# Side-chain changes in a nanobody modelled against a Pseudomonas DUF5329 protein

The target was a DUF5329 domain-containing protein from Pseudomonas, with the sequence: MRMWMMATGICLVAIVSNAQAQTPPQATQEIKGLLDFVEHSECRFVRNGGEFPGPQARAHLEKKLNYLEDKNKVNSAEDFIDLAATQSSMSGRDYEVRCPEGAQPAGAWLKRELQRQRQLH

The binder was a nanobody (VHH), which began as: DVQLVESGGGLVQPGGSLRLSCAASGFTFSDYEMGWFRQAPGKEREFIGAIDWDGTSTFYAVSEWGRFTISRDNSKNTLYLQMNSLRPEDTAVYYCAAVGPGYSARNPENAYWGQGTLVTVSS

The predicted pose of the binder on its target:
């Protein structure tokens, strides 16, 4: 069976929930904060030699996230960063961001942002 | 069942061209990053290049120097490798591979592989 939120009244007529596991709510919230940050960033995102603006980078990462969530691989925002945002699955090259202050690995960049967002709460 | 079937290999003279195809079935092709590898006799398998799931980004190993072009047609579930200016050193079995997000094709057990197509570059 599927769904969020357990409602106290669910029952009997078996509603097939998708058997897909769910990412913990805190991780979902933190990942959304990271995706919003990526989308509105002024950095250029580099994967496999192509450069992309924030909205396109967000769309790419969301597709990877959906795949990973369907496979029950995401238990934290760090899992998302490590599995989806750090390197190409085929080539093994690290993703980079190229910002006005310089280029850096995308994984490390997102981990610093995660820590920053956690400190604001 | 997942299948990747390469085709288009054969004998070609130096300076010639070949187009390899990889027909995919048994999975949602547009969800997978695809790549080409080759293995020359007596050598380890060598990465050639990769293409993301929608074809918008490609990456090539430095040694290719612009002679090879990877493309994909998601409506036909097919990956392509166009090889130009072929040299005897390009003689190898060519493999296509598919890998989902969060896995690495550098670990062969995490990817789907075709059985290969032989390319021979000789006078």
């Amino acid at each position: 069976m599927r769904m969020w939120m357990m409602a106290t009244g669910i029952c009997l007529v078996a509603i097939v929930s998708n058997a897909q596991a769910q990412t913990p709510p805190q991780a979902t919230q933190e990942i959304k904060g990271l995706l919003d940050f990526v989308e509105h960033s002024e950095c250029r995102f580099v994967r496999n030699g192509g450069e992309f603006p924030g909205p396109q980078a967000r769309a790419h990462l969301e597709k990877k996230l959906n795949y990973l969530e369907d496979k029950n691989k995401v238990n934290s925002a760090e899992d998302f960063i490590d599995l989806a945002a750090t390197q190409s699955s085929m080539s093994g090259r690290d993703y980079e961001v190229r910002c006005p202050e310089g280029a850096q690995p995308a994984g490390a960049w997102l981990k610093r942002e995660l820590q920053r967002q956690r400190q604001l709460h | 069942d997942v299948q990747l079937v390469e085709s288009g290999g054969g004998l070609v003279q130096p300076g010639g061209s070949l187009r390899l195809s990889c027909a995919a079935s048994g999975f949602t092709f547009s969800d997978y990053e695809m790549g080409w590898f080759r293995q020359a006799p007596g050598k380890e398998r060598e990465f050639i290049g990769a293409i993301d799931w929608d074809g918008t980004s490609t990456f090539y190993a430095v040694s290719e120097w612009g002679r090879f072009t990877i493309s994909r047609d998601n409506s036909k579930n097919t990956l392509y490798l166009q090889m130009n200016s072929l040299r005897p050193e390009d003689t190898a079995v060519y493999y296509c591979a598919a890998v989902g997000p969060g896995y690495s094709a550098r670990n062969p057990e995490n990817a789907y592989w075709g059985q290969g197509t032989l390319v021979t570059v000789s006078s």

The site comprised a helical face (H60, K63, K64, Y67), a strand region (R47, F52 and the adjoining loop residue N48) and a loop running through S88, S89, M90, S91 and R93. Numbering is sequential along each chain and follows no antibody scheme. All structures and outcomes were computed predictions, and real binding may differ.

In the starting model, binder D31, W53 and P101 met the helix, while D52 and S57 met the strand region. Binder E33, F37, A50, V99 and A105 surrounded target M90. Each candidate was made from the baseline, the best design so far, and compared with it.

## G100L and P101A

In CDR3, the backbone of G100 hydrogen-bonded to target S89, and P101 rested against target K64 and Y67. Where G100L and P101A were made, predicted affinity slipped, and the baseline stood. The candidate could not be placed reliably on the target, so no contacts were available to explain the loss.

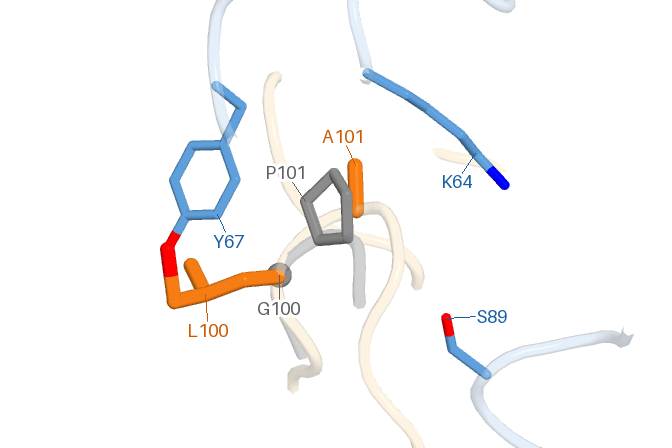
G100L and P101A beside target K64, Y67 and S89, with old side chains gray, new ones orange and target residues blue. These views use one predicted model apiece and draw its polar contacts as dashes; the description keeps to bonds found in a majority of the models.

## S30T and G102A

Binder S30, in CDR1, grazed target K63, while G102, in CDR3, lay at the fringe of target L68, L83 and S89. With S30T and G102A, the modelled complex was about as stable as before, and neither was kept. The T30 backbone hydrogen-bonded to K63, and the alanine methyl met target Y67 and L68, but these additions brought no evident net benefit.

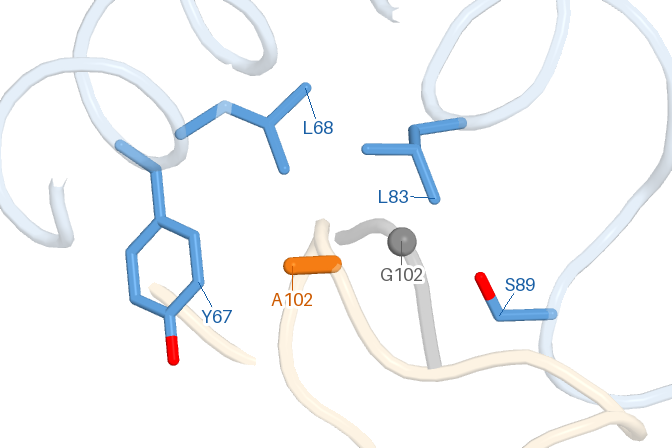
G102A with target Y67, L68, L83 and S89.

## W53P and P101V

In CDR2, W53 lay across target H60, K63 and K64, on the helix that binder P101 also touched. W53P with P101V was expected to leave the complex essentially unchanged, and the baseline was retained. P53 made no lasting contact, whereas V101 reached target L68 as well as K64 and Y67. Either the tryptophan contributed little or the valine made up for it.

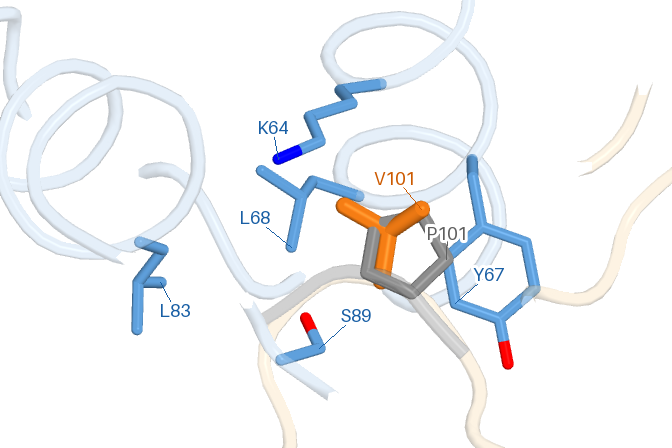
P101V with target K64, Y67 and L68.

## S30D and Y32F

The CDR1 residues S30 and Y32 only brushed target K63 and Y67, respectively. S30D with Y32F was predicted to give a tighter binder, which became the baseline.

F32 now packed against Y67, while D30 remained marginal to K63 and binder W53 lost contact with target K64. Removing the hydroxyl may have let the rings settle together, and the aspartate may have attracted the lysine from a distance, but the two effects were not separated.

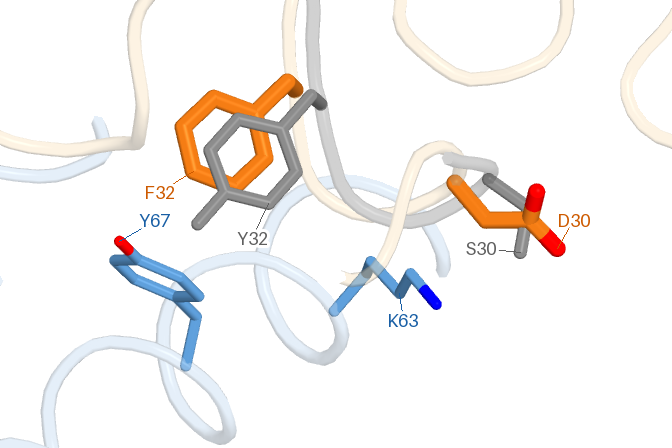
S30D and Y32F with target K63 and Y67.

## D31E and E33L

In CDR1, D31 formed a salt bridge with target K63 and touched Y67. E33 hydrogen-bonded to target N48, S88 and the S89 backbone, and lay against M90. Compared with the baseline, D31E with E33L was computed to bind far more weakly and was discarded. No dependable pose emerged. Leucine cannot supply glutamate's side-chain hydrogen bonds, a plausible cause, although the longer acid at position 31 may also have contributed.

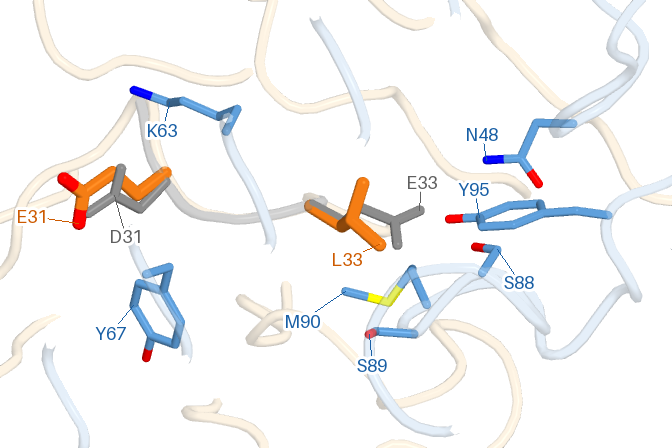
D31E and E33L, overlaid on the baseline pose, with target N48, K63, Y67, S88, S89 and M90.

## E33A and S104G

This candidate altered E33, with its bonds to the target loop, and S104, a CDR3 residue that skimmed target S89. Where E33A and S104G were made, predicted affinity fell sharply, and both were dropped. The binding geometry was again uncertain. Loss of the carboxylate was the likelier explanation, though glycine could also have loosened CDR3.

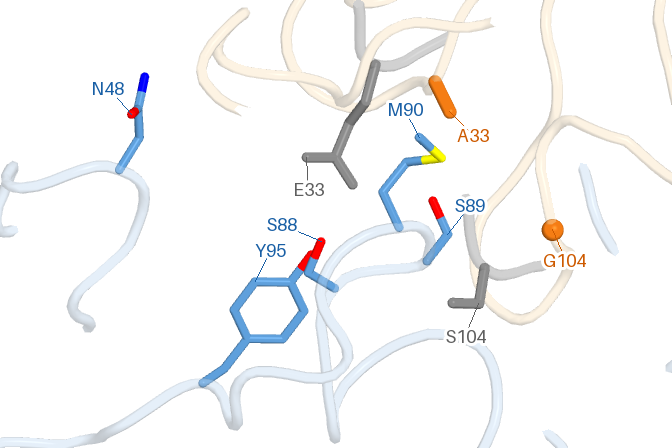
E33A and S104G with target N48, S88, S89 and M90.

## D52E and P101M

In CDR2, D52 formed a salt bridge with target R47 and a hydrogen bond with N48. Binder P101 by now touched target K64, Y67 and L68. Once the binder acquired D52E and P101M, the modelled complex was more stable, and this candidate became the baseline.

E52 gave up the salt bridge but hydrogen-bonded to target N48, H60 and Y95, and M101 stretched along target K63, K64 and Y67. Binder D30 and E33 gained salt bridges to target K63 and K64, respectively, while CDR3 lost backbone bonds to target S89 and L83. Greater reach at either changed position may have improved the fit.

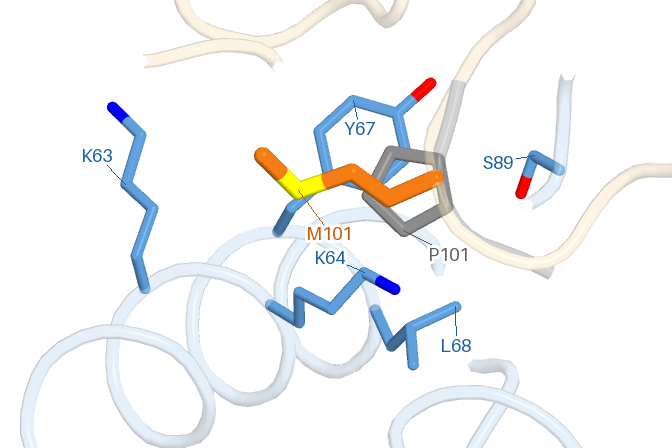
P101M with target K63, K64, Y67 and L68.

## S57I and M101Y

In CDR2, S57 hydrogen-bonded to the backbone of target R47 and touched F52, while binder M101 lay along the helix. S57I with M101Y was expected to weaken the complex greatly and was not adopted. I57 lost the hydrogen bond and scarcely reached F52, and Y101 kept target K64 and Y67 but not K63. The missing serine hydroxyl, the rigid aromatic ring, or both could have been responsible.

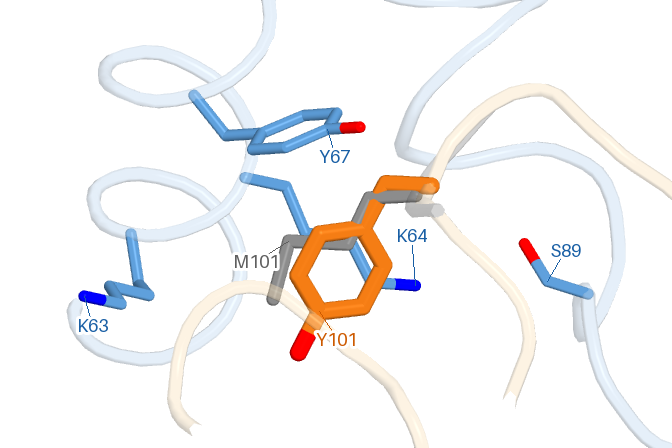
M101Y with target K63, K64 and Y67.

## T58R and F59S

Further along CDR2, T58 made only glancing contact with target N48, whereas F59 packed against target N48, S91 and R93. T58R with F59S was predicted to make a looser binder, so the baseline held. R58 remained peripheral, and S59 kept N48 and hydrogen-bonded to R93 but no longer covered S91. The new polar bond probably did not replace the ring's broad surface.

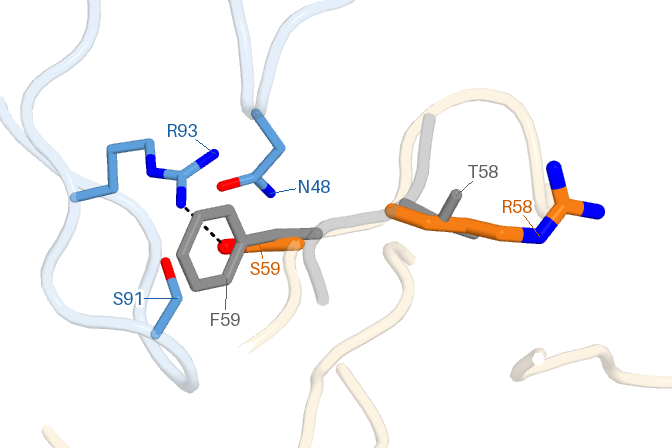
T58R and F59S with target N48, S91 and R93.

## G35Y and T56S

G35, in CDR1, hardly reached target M90, and T56, in CDR2, hydrogen-bonded to target R47 and touched F52. Against the baseline, the computed binding of G35Y with T56S was far weaker, and the pair was set aside.

Y35 packed against M90, while S56 kept the R47 bond but lost F52. Binder E33 rearranged, gaining some loop contacts but losing its bonds to target K64, S88 and the S89 backbone. The tyrosine may have crowded this network, and the missing threonine methyl may have added to the cost.

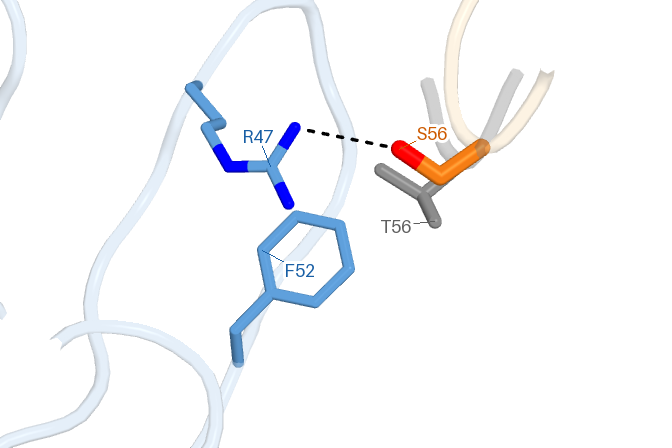
T56S with target R47 and F52.

## D31S and S57R

Binder D31 paired with target K63 and touched Y67, while S57 held the target R47 backbone beside F52. Where D31S and S57R were introduced, predicted affinity dropped steeply, and neither was retained. Each new residue kept its aromatic neighbour but lost its polar bond, and binder D30 also lost its bridge to K63. These losses apparently outweighed gains elsewhere, including a salt bridge from binder E52 to R47.

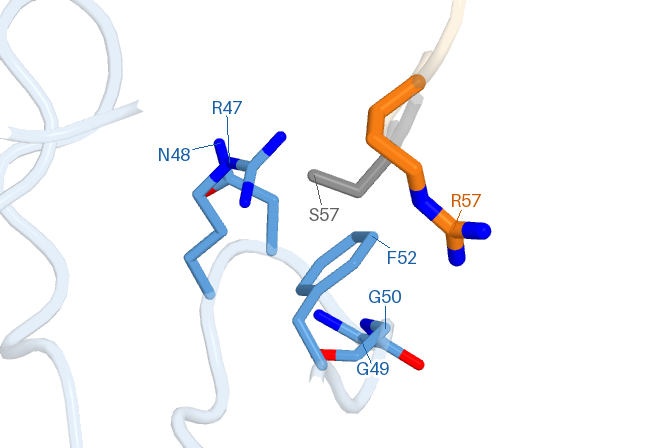
S57R with target R47, N48, G50 and F52.

## T28E and M101L

T28, in CDR1, had no persistent partner, while M101 touched target K63, K64 and Y67. With T28E and M101L, the complex was predicted to be more stable, and both changes entered the baseline.

E28 likewise found no partner, and L101 kept the same neighbours. Elsewhere, binder F47 gained packing against target M90, and binder Y103 against target Y67. The less flexible leucine may have seated CDR3 better, although long-range attraction between E28 and the target's lysines could not be excluded.

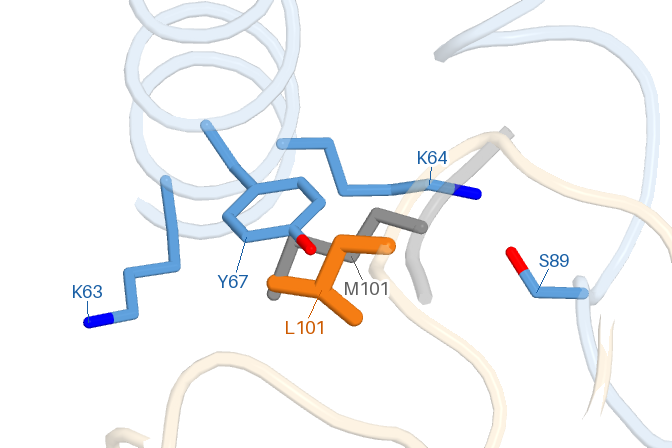
M101L with target K63, K64 and Y67.

## E33L and S104E

Binder E33 now hydrogen-bonded to target S88 and the backbones of S89 and M90, and binder S104 still only skirted S89. E33L with S104E was expected to weaken the complex severely and was rejected. No reliable arrangement was found. Every candidate lacking E33 had behaved this way whatever the accompanying change, which pointed to the glutamate as an anchor.

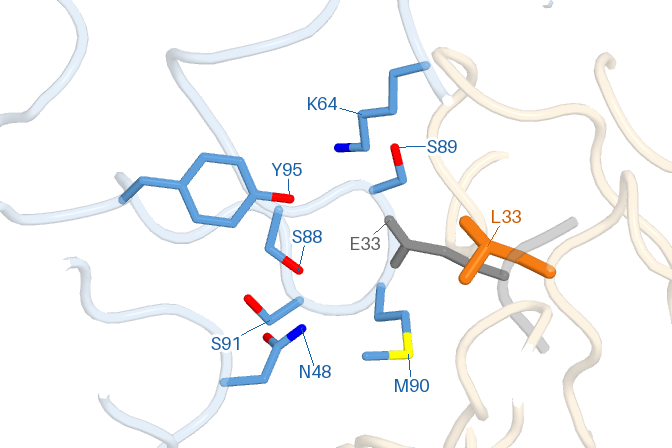
E33L with target S88, S89 and M90.

## F59P and R106F

Binder F59 covered target N48, S91 and R93, and R106, in CDR3, hydrogen-bonded to the target G92 backbone. F59P with R106F made a much looser binder in the prediction, leaving the baseline in place. P59 merely grazed N48, F106 had no stable contact, and binder T56 and S57 lost their bonds to target R47. Besides the direct losses, proline may have distorted CDR2.

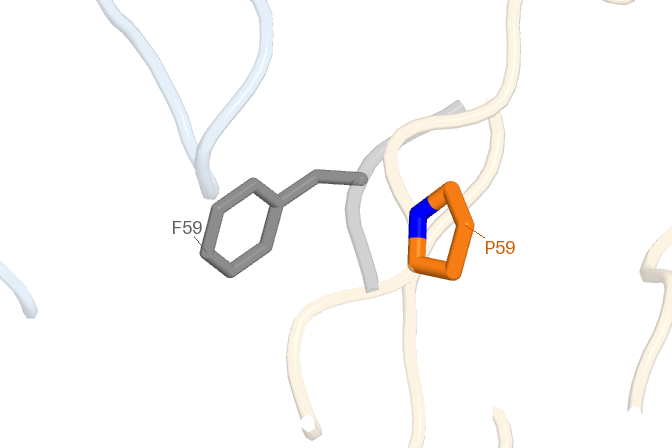
F59P, with the baseline binder overlaid on the candidate's pose.

## G100N and Y103H

In CDR3, G100 lightly touched target Y67 and S89, while Y103 packed against target Y67 and K73 and bonded through its backbone to S89. Relative to the baseline, G100N with Y103H was computed to bind far more weakly and was not kept. N100 packed against and hydrogen-bonded to Y67, but H103 retained only the backbone bond. The smaller ring probably sacrificed useful packing, and position 100 may have needed glycine's conformational freedom.

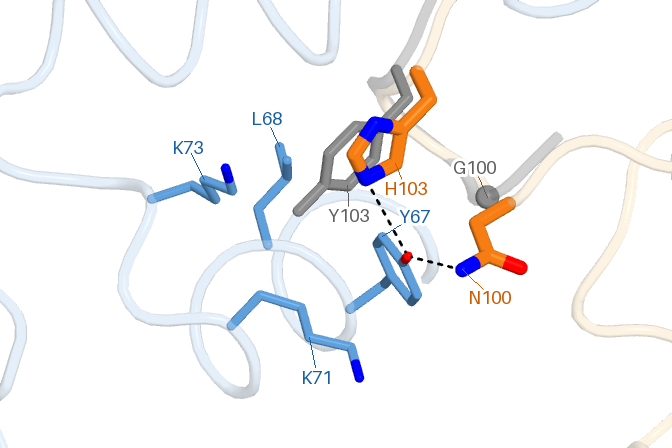
G100N and Y103H with target Y67, L68, K71 and K73.

## F32Y and V99L

Binder F32 rested on target Y67, and V99, in CDR3, on target S89 and M90. Where F32Y and V99L were made, predicted affinity declined greatly, and the baseline stood. The pose was too uncertain to show why. The restored hydroxyl may have disturbed ring packing, or leucine may have been too large beside the target loop.

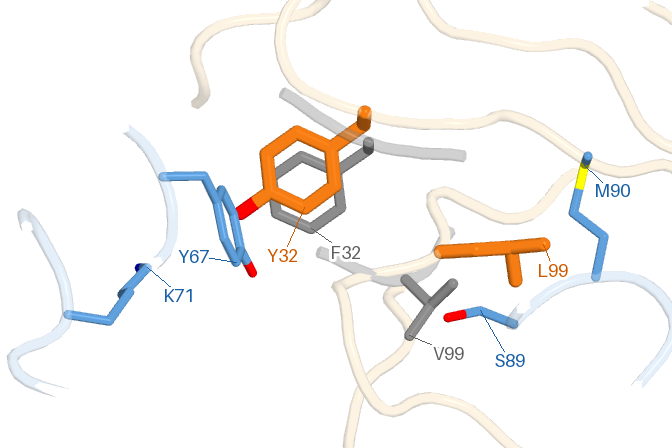
F32Y and V99L with target Y67, S89 and M90.

## D30Q and T56I

Binder D30 formed a salt bridge with target K63, and T56 hydrogen-bonded to target R47 while touching F52. With D30Q and T56I, the modelled complex was far less stable, and both were discarded. The neutral Q30 barely met K63, and I56 kept F52 without bonding to R47. A new salt bridge from binder D54 to R47 seemingly could not offset the lost charge and hydroxyl.

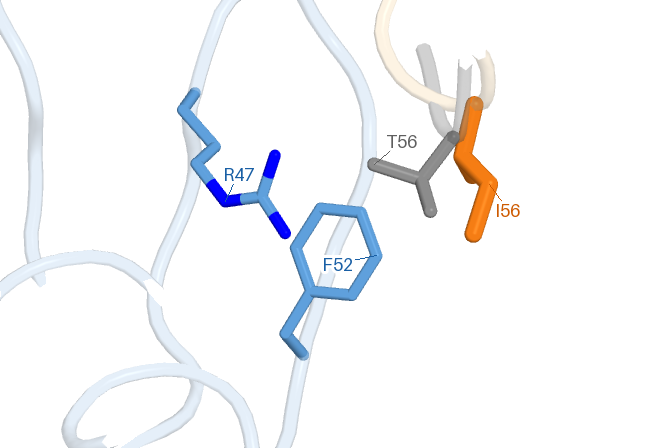
T56I with target R47 and F52.

## The design carrying T28E, S30D, Y32F, D52E and P101L

The best design overall was predicted, with a confidently modelled interface, to bind far better than the starting nanobody. Its sequence was: DVQLVESGGGLVQPGGSLRLSCAASGFEFDDFEMGWFRQAPGKEREFIGAIEWDGTSTFYAVSEWGRFTISRDNSKNTLYLQMNSLRPEDTAVYYCAAVGLGYSARNPENAYWGQGTLVTVSS

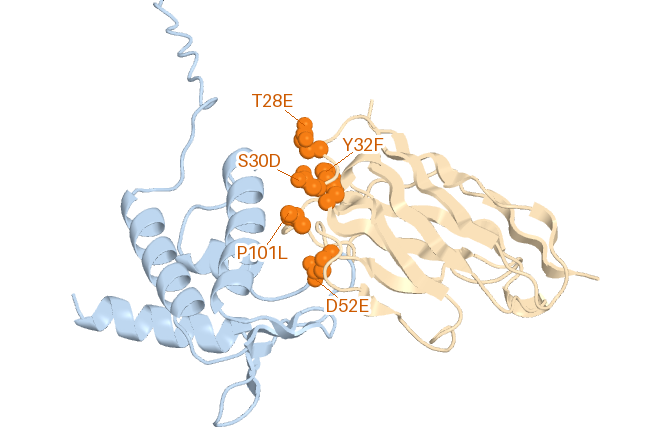
The whole complex, with the target pale blue, the binder pale orange and side chains that differ from the start as orange spheres.

## What the predictions favored

Because changes came in pairs, preferences at single positions remained inferences. At the target loop, the predictions most consistently favored binder E33, whose carboxylate could bond to target S88 and the nearby backbone. Binder F37, F47, A50, V99 and A105 gave target M90 a hydrophobic enclosure, while an aromatic ring at binder position 59 covered target N48, S91 and R93.

At the helix, they favored aspartates at binder positions 30 and 31 facing target K63, with F32 and Y103 against target Y67. Position 101 suited a nonpolar, non-aromatic side chain such as leucine. Around the strand region, they favored binder E52, long enough to span target N48 and H60, and small hydroxyl-bearing residues at binder positions 56 and 57 to bond with target R47.

The changes to avoid were those that removed these polar groups, above all E33, shrank the rings at binder positions 59 and 103, or added bulk at 35, 99 and 100. New contacts seldom rescued predicted affinity once these features had been disturbed.